# Side-chain preferences of a minibinder against the sulfurtransferase TusB

The binder covers a surface of gammaproteobacterial TusB that runs from a helical face, where hydrophobic side chains lie among acidic ones, to a strand and short tail at the C-terminus. All structures and outcomes described here come from a predictive model rather than from measurement, and may not reflect real binding.

Target sequence: MILHTVNKSPFSDSSFTDCLKFCRAGSSVLLIEDGVYAGKKATHYSELIENHRDITFYALAVDVNARGLKQDISTNITLISDSEFVELTVTHHSVQSWF

Starting binder, 94 residues: MRRTIEEIARLARKATTVDEFMDYVRELLDVATDEGLIDFSLLEEYKTREEFEAEVEAMAEEAQRDPGSPYSLPRIFGLALVFVNDERNAELLQ

Co-folded model of the target and the binder:
Amino acid sequence: MILHTVNKSPFSDSSFTDCLKFCRAGSSVLLIEDGVYAGKKATHYSELIENHRDITFYALAVDVNARGLKQDISTNITLISDSEFVELTVTHHSVQSWF
Amino acid sequence: MRRTIEEIARLARKATTVDEFMDYVRELLDVATDEGLIDFSLLEEYKTREEFEAEVEAMAEEAQRDPGSPYSLPRIFGLALVFVNDERNAELLQ
């Protein structure tokens, strides 16, 4: 099982959509830094997330809160703490960064 | 007694000082190198081990010093885990 990390906004970079093309059923995607904008409600990208129900999406709560998105993140995204980030990384077989 | 990366990660999440945290980062790098997950000699032109450690330490010091920092010690350790487990490093070792 591969954990994918995306740190760039889909509004300015193709990393998120490229990552989705690579994902298989059961993949995990973690949104960090500006990547959390992919989860903003009522956007093309949150619709992509909602349509990929076979992929588990996470976002770092600190990054969401820092950008004022706490009340504006798709409910299909699991917000995780920094400690949960460490646990997520060690429980996946490998990691692929999309930067 | 050699810790696993999972054990090191669990201990690093509890670190409260930069010095304690950096001891776990160095242990992570030692274990990851010994297990063949990363080879800094292949990354030398991009980043040496010493440069990586200095960058991590600087981030950790800033995180402890600045309460407005978006980084915490667990987050910084998670980024180090991403670095050593990255599939791009596995491709370099093939």

In the starting model, binder helix 4 lies across target F85, V86, T89 and V90, with helix 1 alongside. Target D63, D82 and E87 offer polar partners nearby. The binder segment leading from helix 4 into helix 5 follows the target strand from S94 to S97. Each design below is made from, and compared with, the best design so far, termed the incumbent.

## R88K

The R88K design looks like a large improvement in predicted binding and becomes the incumbent. Arginine at this helix 5 position only grazes target S97 and F99, whereas lysine hydrogen-bonds to S97. Binder D86 also gains a hydrogen bond to the backbone of target S97. The compact amine may fit beside the end of the strand more readily than the broad guanidinium group.

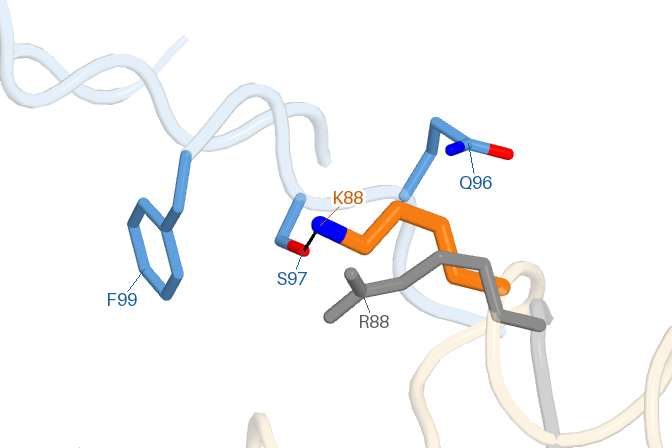
R88K beside target Q96, S97 and F99, with the old side chain in gray, the new one in orange and target residues in blue. Throughout, dashed lines are the polar contacts of just the one model drawn; a bond that most other predictions lack is treated as absent in the text.

## A90R

Predicted binding strength is higher for A90R than for the incumbent, and the substitution is carried forward. The helix 5 alanine has no persistent contact with the target, and arginine merely brushes target H93 and S94, while binder R13 stops packing against target S83. These contacts do not clearly explain the gain.

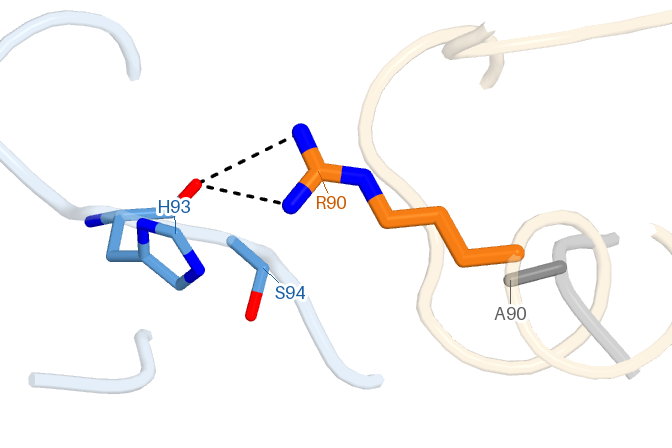
A90R with target H93 and S94.

## A15V

A15V against the incumbent is roughly a tie in modelled binding, so alanine stays. Neither side chain engages the target from this loop position, which is consistent with the extra bulk making little difference.

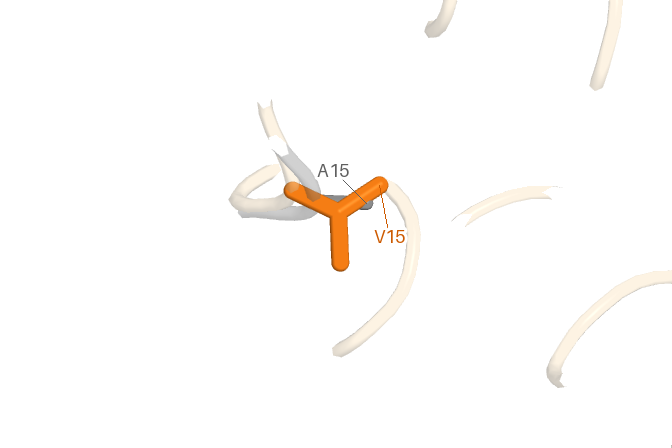
A15V, with no target residue near enough to be drawn.

## A9H

The A9H design looks like a large step backward in the predictions and is set aside. Alanine in helix 1 lightly touches target V86 and V90. Histidine packs against target V86, but binder R13 and F77 both lose their hold on that valine, and R13 loses its salt bridge to target E87. The ring appears to gain its contact at its neighbours' expense.

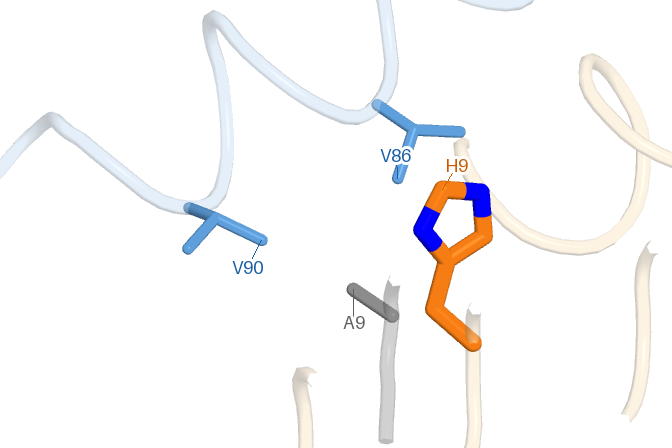
A9H with target V86 and V90.

## E87D

Computed binding is weaker for E87D than for the incumbent, which keeps its glutamate. Both versions of this helix 5 residue form a main-chain hydrogen bond with target V95, but only glutamate hydrogen-bonds to and rests against target S94. Aspartate has the same charge and one methylene fewer, which suggests that reach matters. A hydrogen bond from binder R13 to target S83 also disappears.

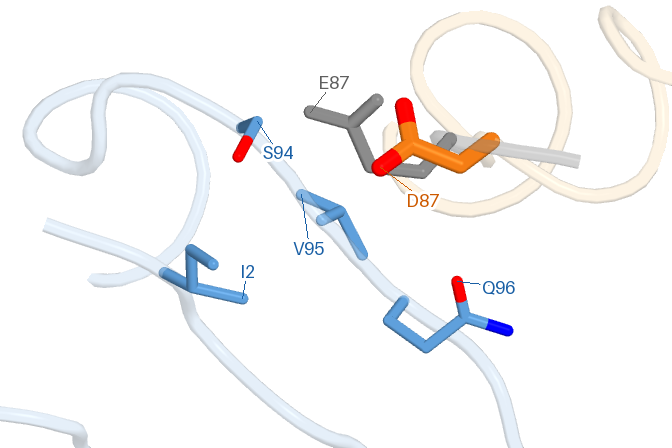
Binder E87D with target I2, S94, V95 and Q96.

## G78L

Between G78L and the incumbent, the predicted advantage lies heavily with the incumbent. Glycine in helix 4 sits just within reach of target F85 and V86, while leucine presses on target D82 and F85. Helix 1 contacts change too: binder I5 and A9 now pack against target V90 and V86 respectively, and binder R13 leaves target V86 and E87 for a salt bridge with D82. Binder S72 loses its hydrogen bond to that aspartate. Glycine probably permits a close approach of the helices that leucine obstructs.

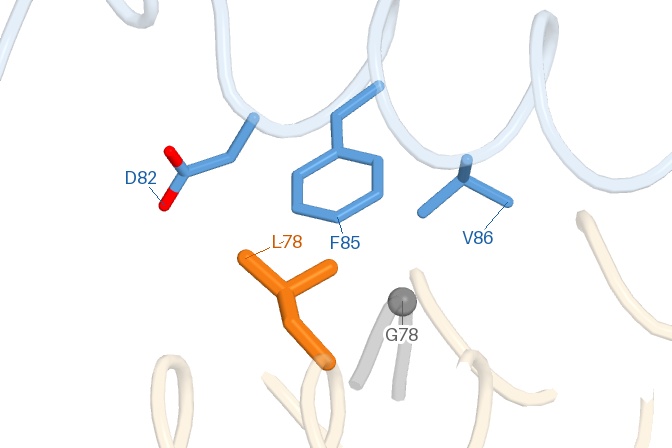
G78L with target D82, F85 and V86.

## R13V/F77M

The R13V/F77M design looks like an improvement in modelled binding, and both substitutions enter the incumbent. In helix 1, valine retains the packing against target V86 but gives up arginine's hydrogen bond to target S83 and salt bridge to target E87. In helix 4, methionine meets target V86 as phenylalanine does. A compact and a flexible hydrophobic side chain may together fit around this valine better, although neither substitution can be credited separately.

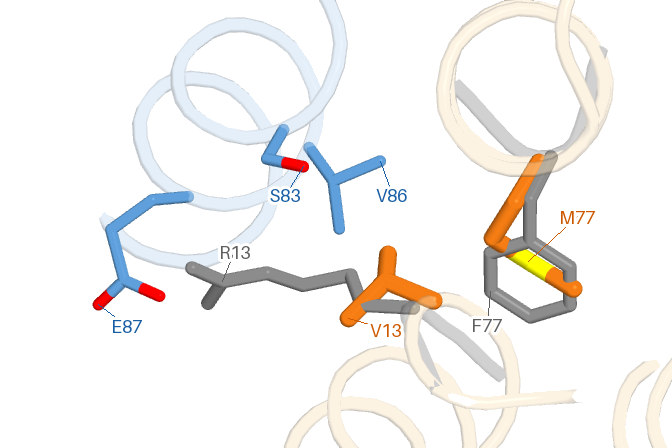
R13V/F77M with target S83, V86 and E87.

## K88H

Expected binding strength is far lower for K88H than for the incumbent. The incumbent's lysine hydrogen-bonds to the side chain of target S97 and the backbone of S97 and F99. Histidine instead bonds to target Q96 and leans on F99. Binder D86 loses its bond to the target S97 backbone, and binder P74 and V82 lose contact with target S83 and F99 respectively. A new bond from binder R90 to the target H93 backbone evidently does not compensate.

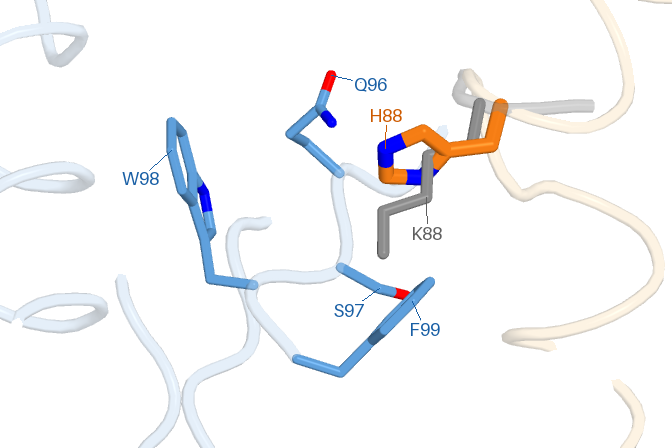
K88H with target Q96, S97, W98 and F99.

## K88Y

K88Y against the incumbent gives a large predicted advantage to the incumbent, so lysine remains. Tyrosine finds no lasting partner on the target, and binder P74, V82 and D86 suffer the same losses as with histidine. Taken with the arginine and histidine results, this suggests a site suited to a small hydrogen-bond donor on a flexible chain, where positive charge alone is insufficient.

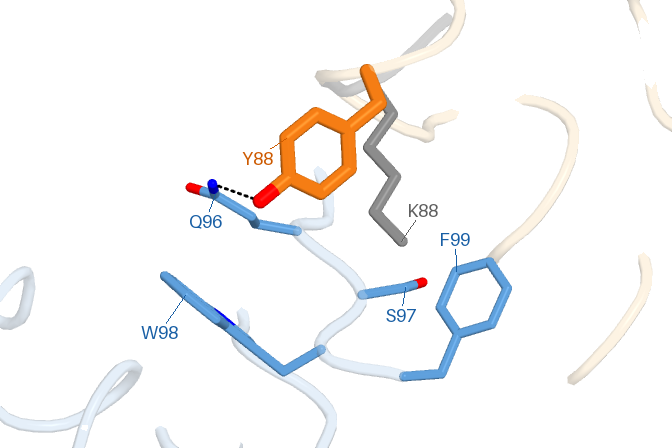
K88Y with target Q96, S97, W98 and F99.

## R75Q

The R75Q design looks like a step backward in computed binding and is not retained. Arginine in helix 4 forms a salt bridge with target D63 and lies against target D82. Glutamine keeps the latter contact and adds target L60, but being neutral it cannot form the salt bridge, the likely cost on this acidic patch. Binder P74 also parts from target S83.

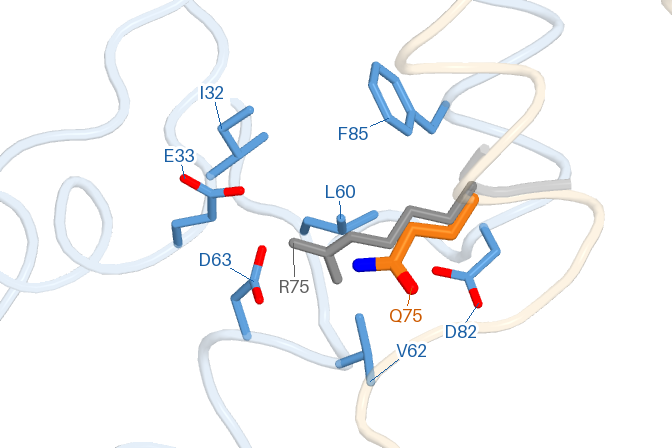
R75Q with target I32, E33, L60, V62, D63, D82 and F85.

## M59R

Predicted binding for M59R is about level with the incumbent, which is left unchanged. Neither methionine nor arginine makes a sustained target contact from helix 3, so the added charge has no evident partner across the interface.

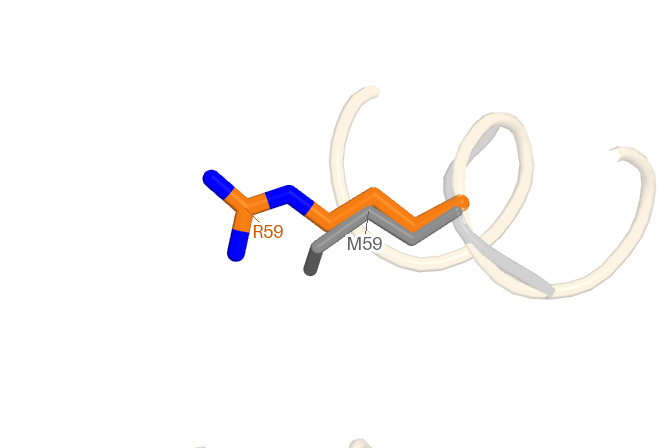
M59R, with no target residue near enough to be drawn.

## P74Y

Between P74Y and the incumbent, modelled binding favours the incumbent. Proline, early in helix 4, rests on target D82 and S83. Tyrosine keeps these contacts and extends to target V86, but binder V13 loses its packing there. As with A9H, a larger ring seems to compete for surface that is already covered.

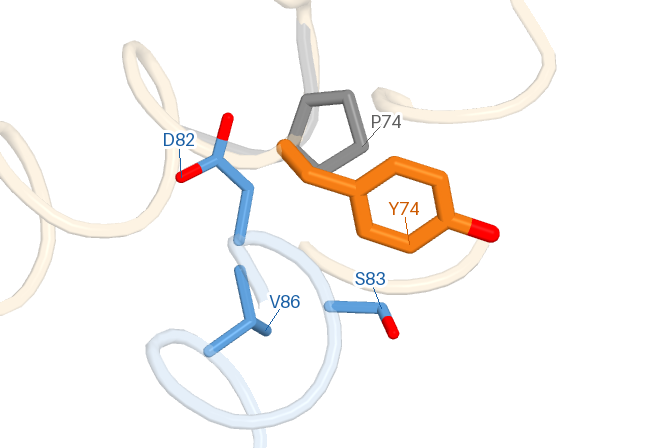
P74Y with target D82, S83 and V86.

## V82A

The V82A design looks like a major setback for predicted binding and is discarded. From helix 4, valine spans target F85, V95 and F99, whereas alanine reaches only V95. Packing of binder N85 on target V95 and of binder P74 on target S83 is also lost, though binder R90 gains a hydrogen bond to the target H93 backbone. Removing two methyl groups probably leaves a hydrophobic hollow underfilled.

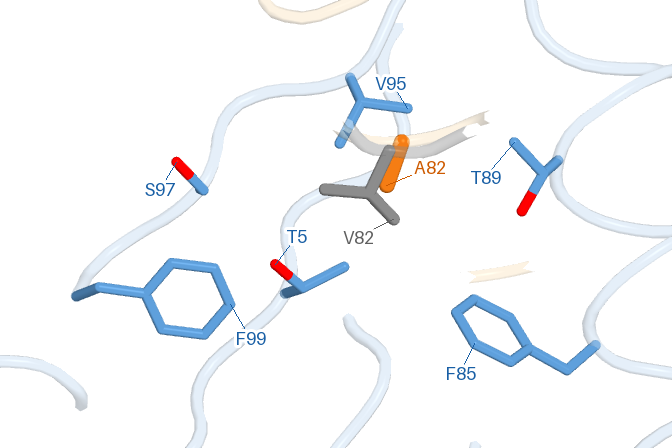
V82A with target T5, F85, T89, V95, S97 and F99.

## G78P

Binding is expected to be far weaker for G78P than for the incumbent, so glycine stays. Glycine skims target F85, V86 and T89, but with proline the model cannot place the binder reliably, and no contacts can be interpreted. Proline adds bulk, as leucine does, and lacks the amide hydrogen needed within a helix. Either property could contribute.

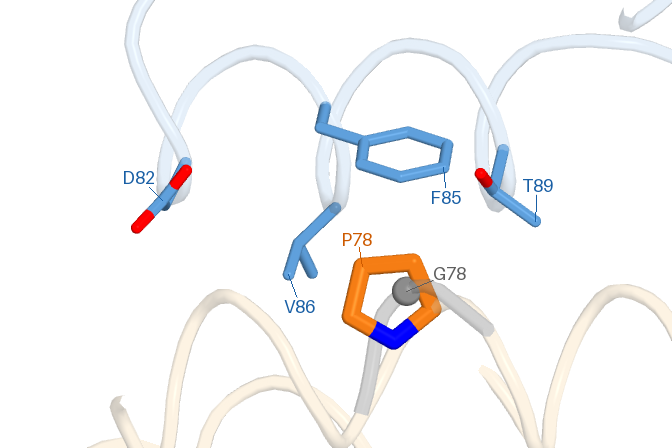
G78P with target D82, F85, V86 and T89.

## R10P/L81K

R10P/L81K against the incumbent leaves the computed advantage with the incumbent. In helix 1, proline replaces a salt bridge to target E87 with a glancing contact on target V86. In helix 4, leucine covers target V86, T89 and V90; lysine retains T89 and V90 and hydrogen-bonds to the T89 backbone, but loses V86. Binder V82 also loses target F99. The missing salt bridge, helix strain and a charge on hydrophobic surface are all plausible causes that this design cannot separate.

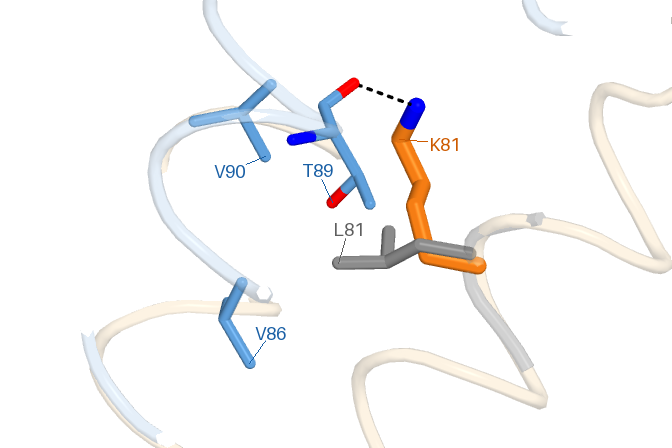
L81K with target V86, T89 and V90.

## D86L

The D86L design looks like a large step backward in modelled binding and is dropped. Aspartate, in the loop between helices 4 and 5, hydrogen-bonds to the side chain and backbone of target S97. Leucine has no polar group to do so and makes no stable contact. Binder N85 loses its main-chain bond to target V95, binder E87 its hydrogen bond to target S94, and binder P74 its packing on target S83. The aspartate therefore seems to hold the neighbouring segment against the strand.

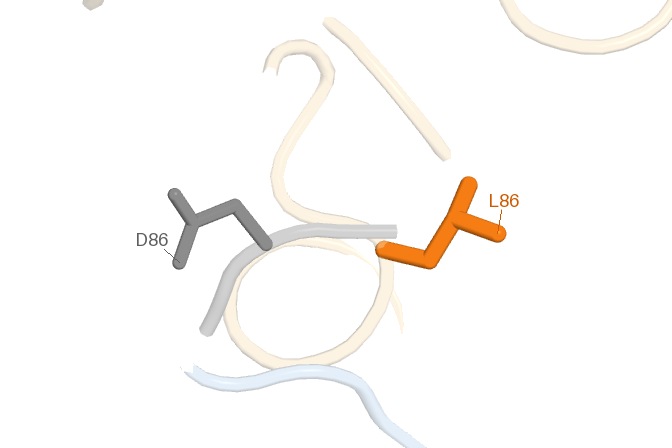
D86L, with the old binder laid onto the new pose and no target residue near enough to be drawn.

## S72W

Predicted binding strength is lower for S72W than for the incumbent, and serine is kept. From the loop before helix 4, serine hydrogen-bonds to target D82. Tryptophan establishes no regular contact despite its size, and binder P74 loses target S83. A small hydroxyl appears better placed to serve the carboxylate.

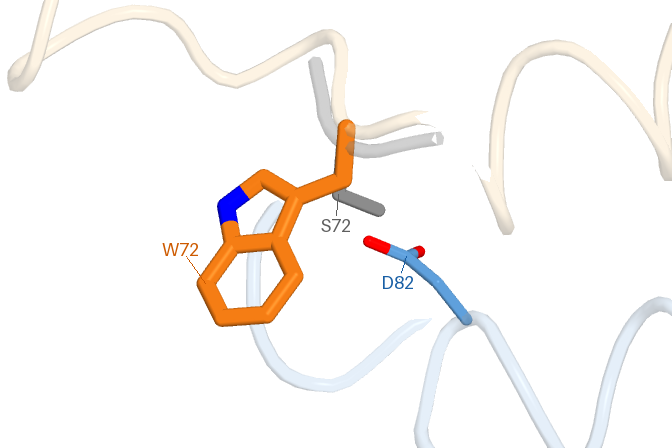
S72W with target D82.

## D86N/R90F

Between D86N/R90F and the incumbent, the prediction favours the incumbent. Asparagine still hydrogen-bonds to target S97 but no longer to its backbone, and phenylalanine only brushes target S94. Binder N85 trades packing on target V95 for a bond to the target H93 backbone, while binder E87 gains packing against target I2 and V95. A weaker attachment at target S97 would agree with D86L, but R90F may share responsibility.

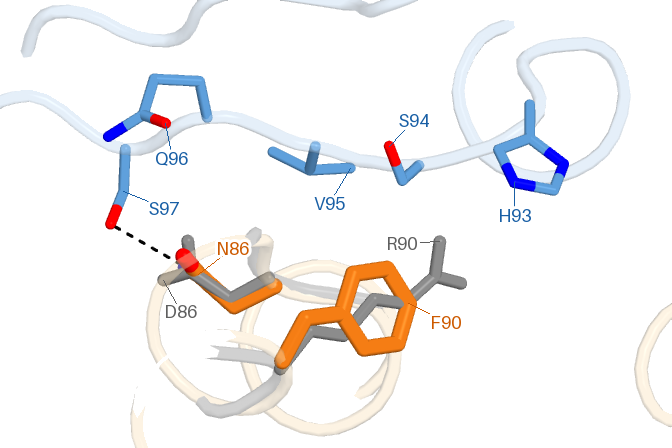
D86N/R90F with target H93, S94, V95, Q96 and S97.

## R13V/F77M/R88K/A90R

The best design overall carries R13V/F77M/R88K/A90R. It is predicted to bind far better than the starting binder, and its interface is modelled with confidence.

Final sequence: MRRTIEEIARLAVKATTVDEFMDYVRELLDVATDEGLIDFSLLEEYKTREEFEAEVEAMAEEAQRDPGSPYSLPRIMGLALVFVNDEKNRELLQ

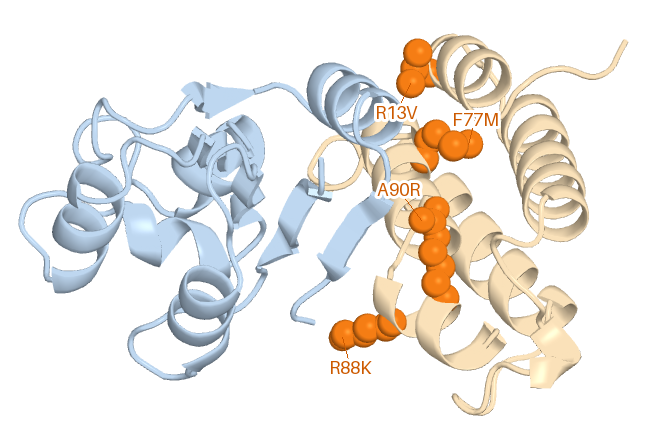
The whole final complex, with the target in pale blue, the binder in pale orange and side chains that differ from the start as orange spheres.

On the helical face of TusB, the predictions favour closely fitted hydrophobic side chains. Binder V82 fills the space among target F85, V95 and F99, binder L79 lies on target F85, and binder V13, M77 and L81 surround target V86. Binder G78 and A9 are best left small, and proline is preferred to tyrosine at 74. The acidic border suits a small hydroxyl at binder position 72 and arginine at 75. Binder R10 also pairs with target E87, though its contribution is not isolated.

Along the target strand, the predictions favour main-chain pairing of binder N85 and E87 with target V95, supported by precisely sized polar groups on the binder: aspartate at 86, glutamate at 87 and lysine at 88. Arginine is favoured over alanine at 90 for less evident reasons, while the substitutions at binder positions 15 and 59 matter little. The predictions argue against rings at binder positions 9, 72 and 88, leucine or proline at 78, a smaller residue at 82, and a hydrophobic one at 86.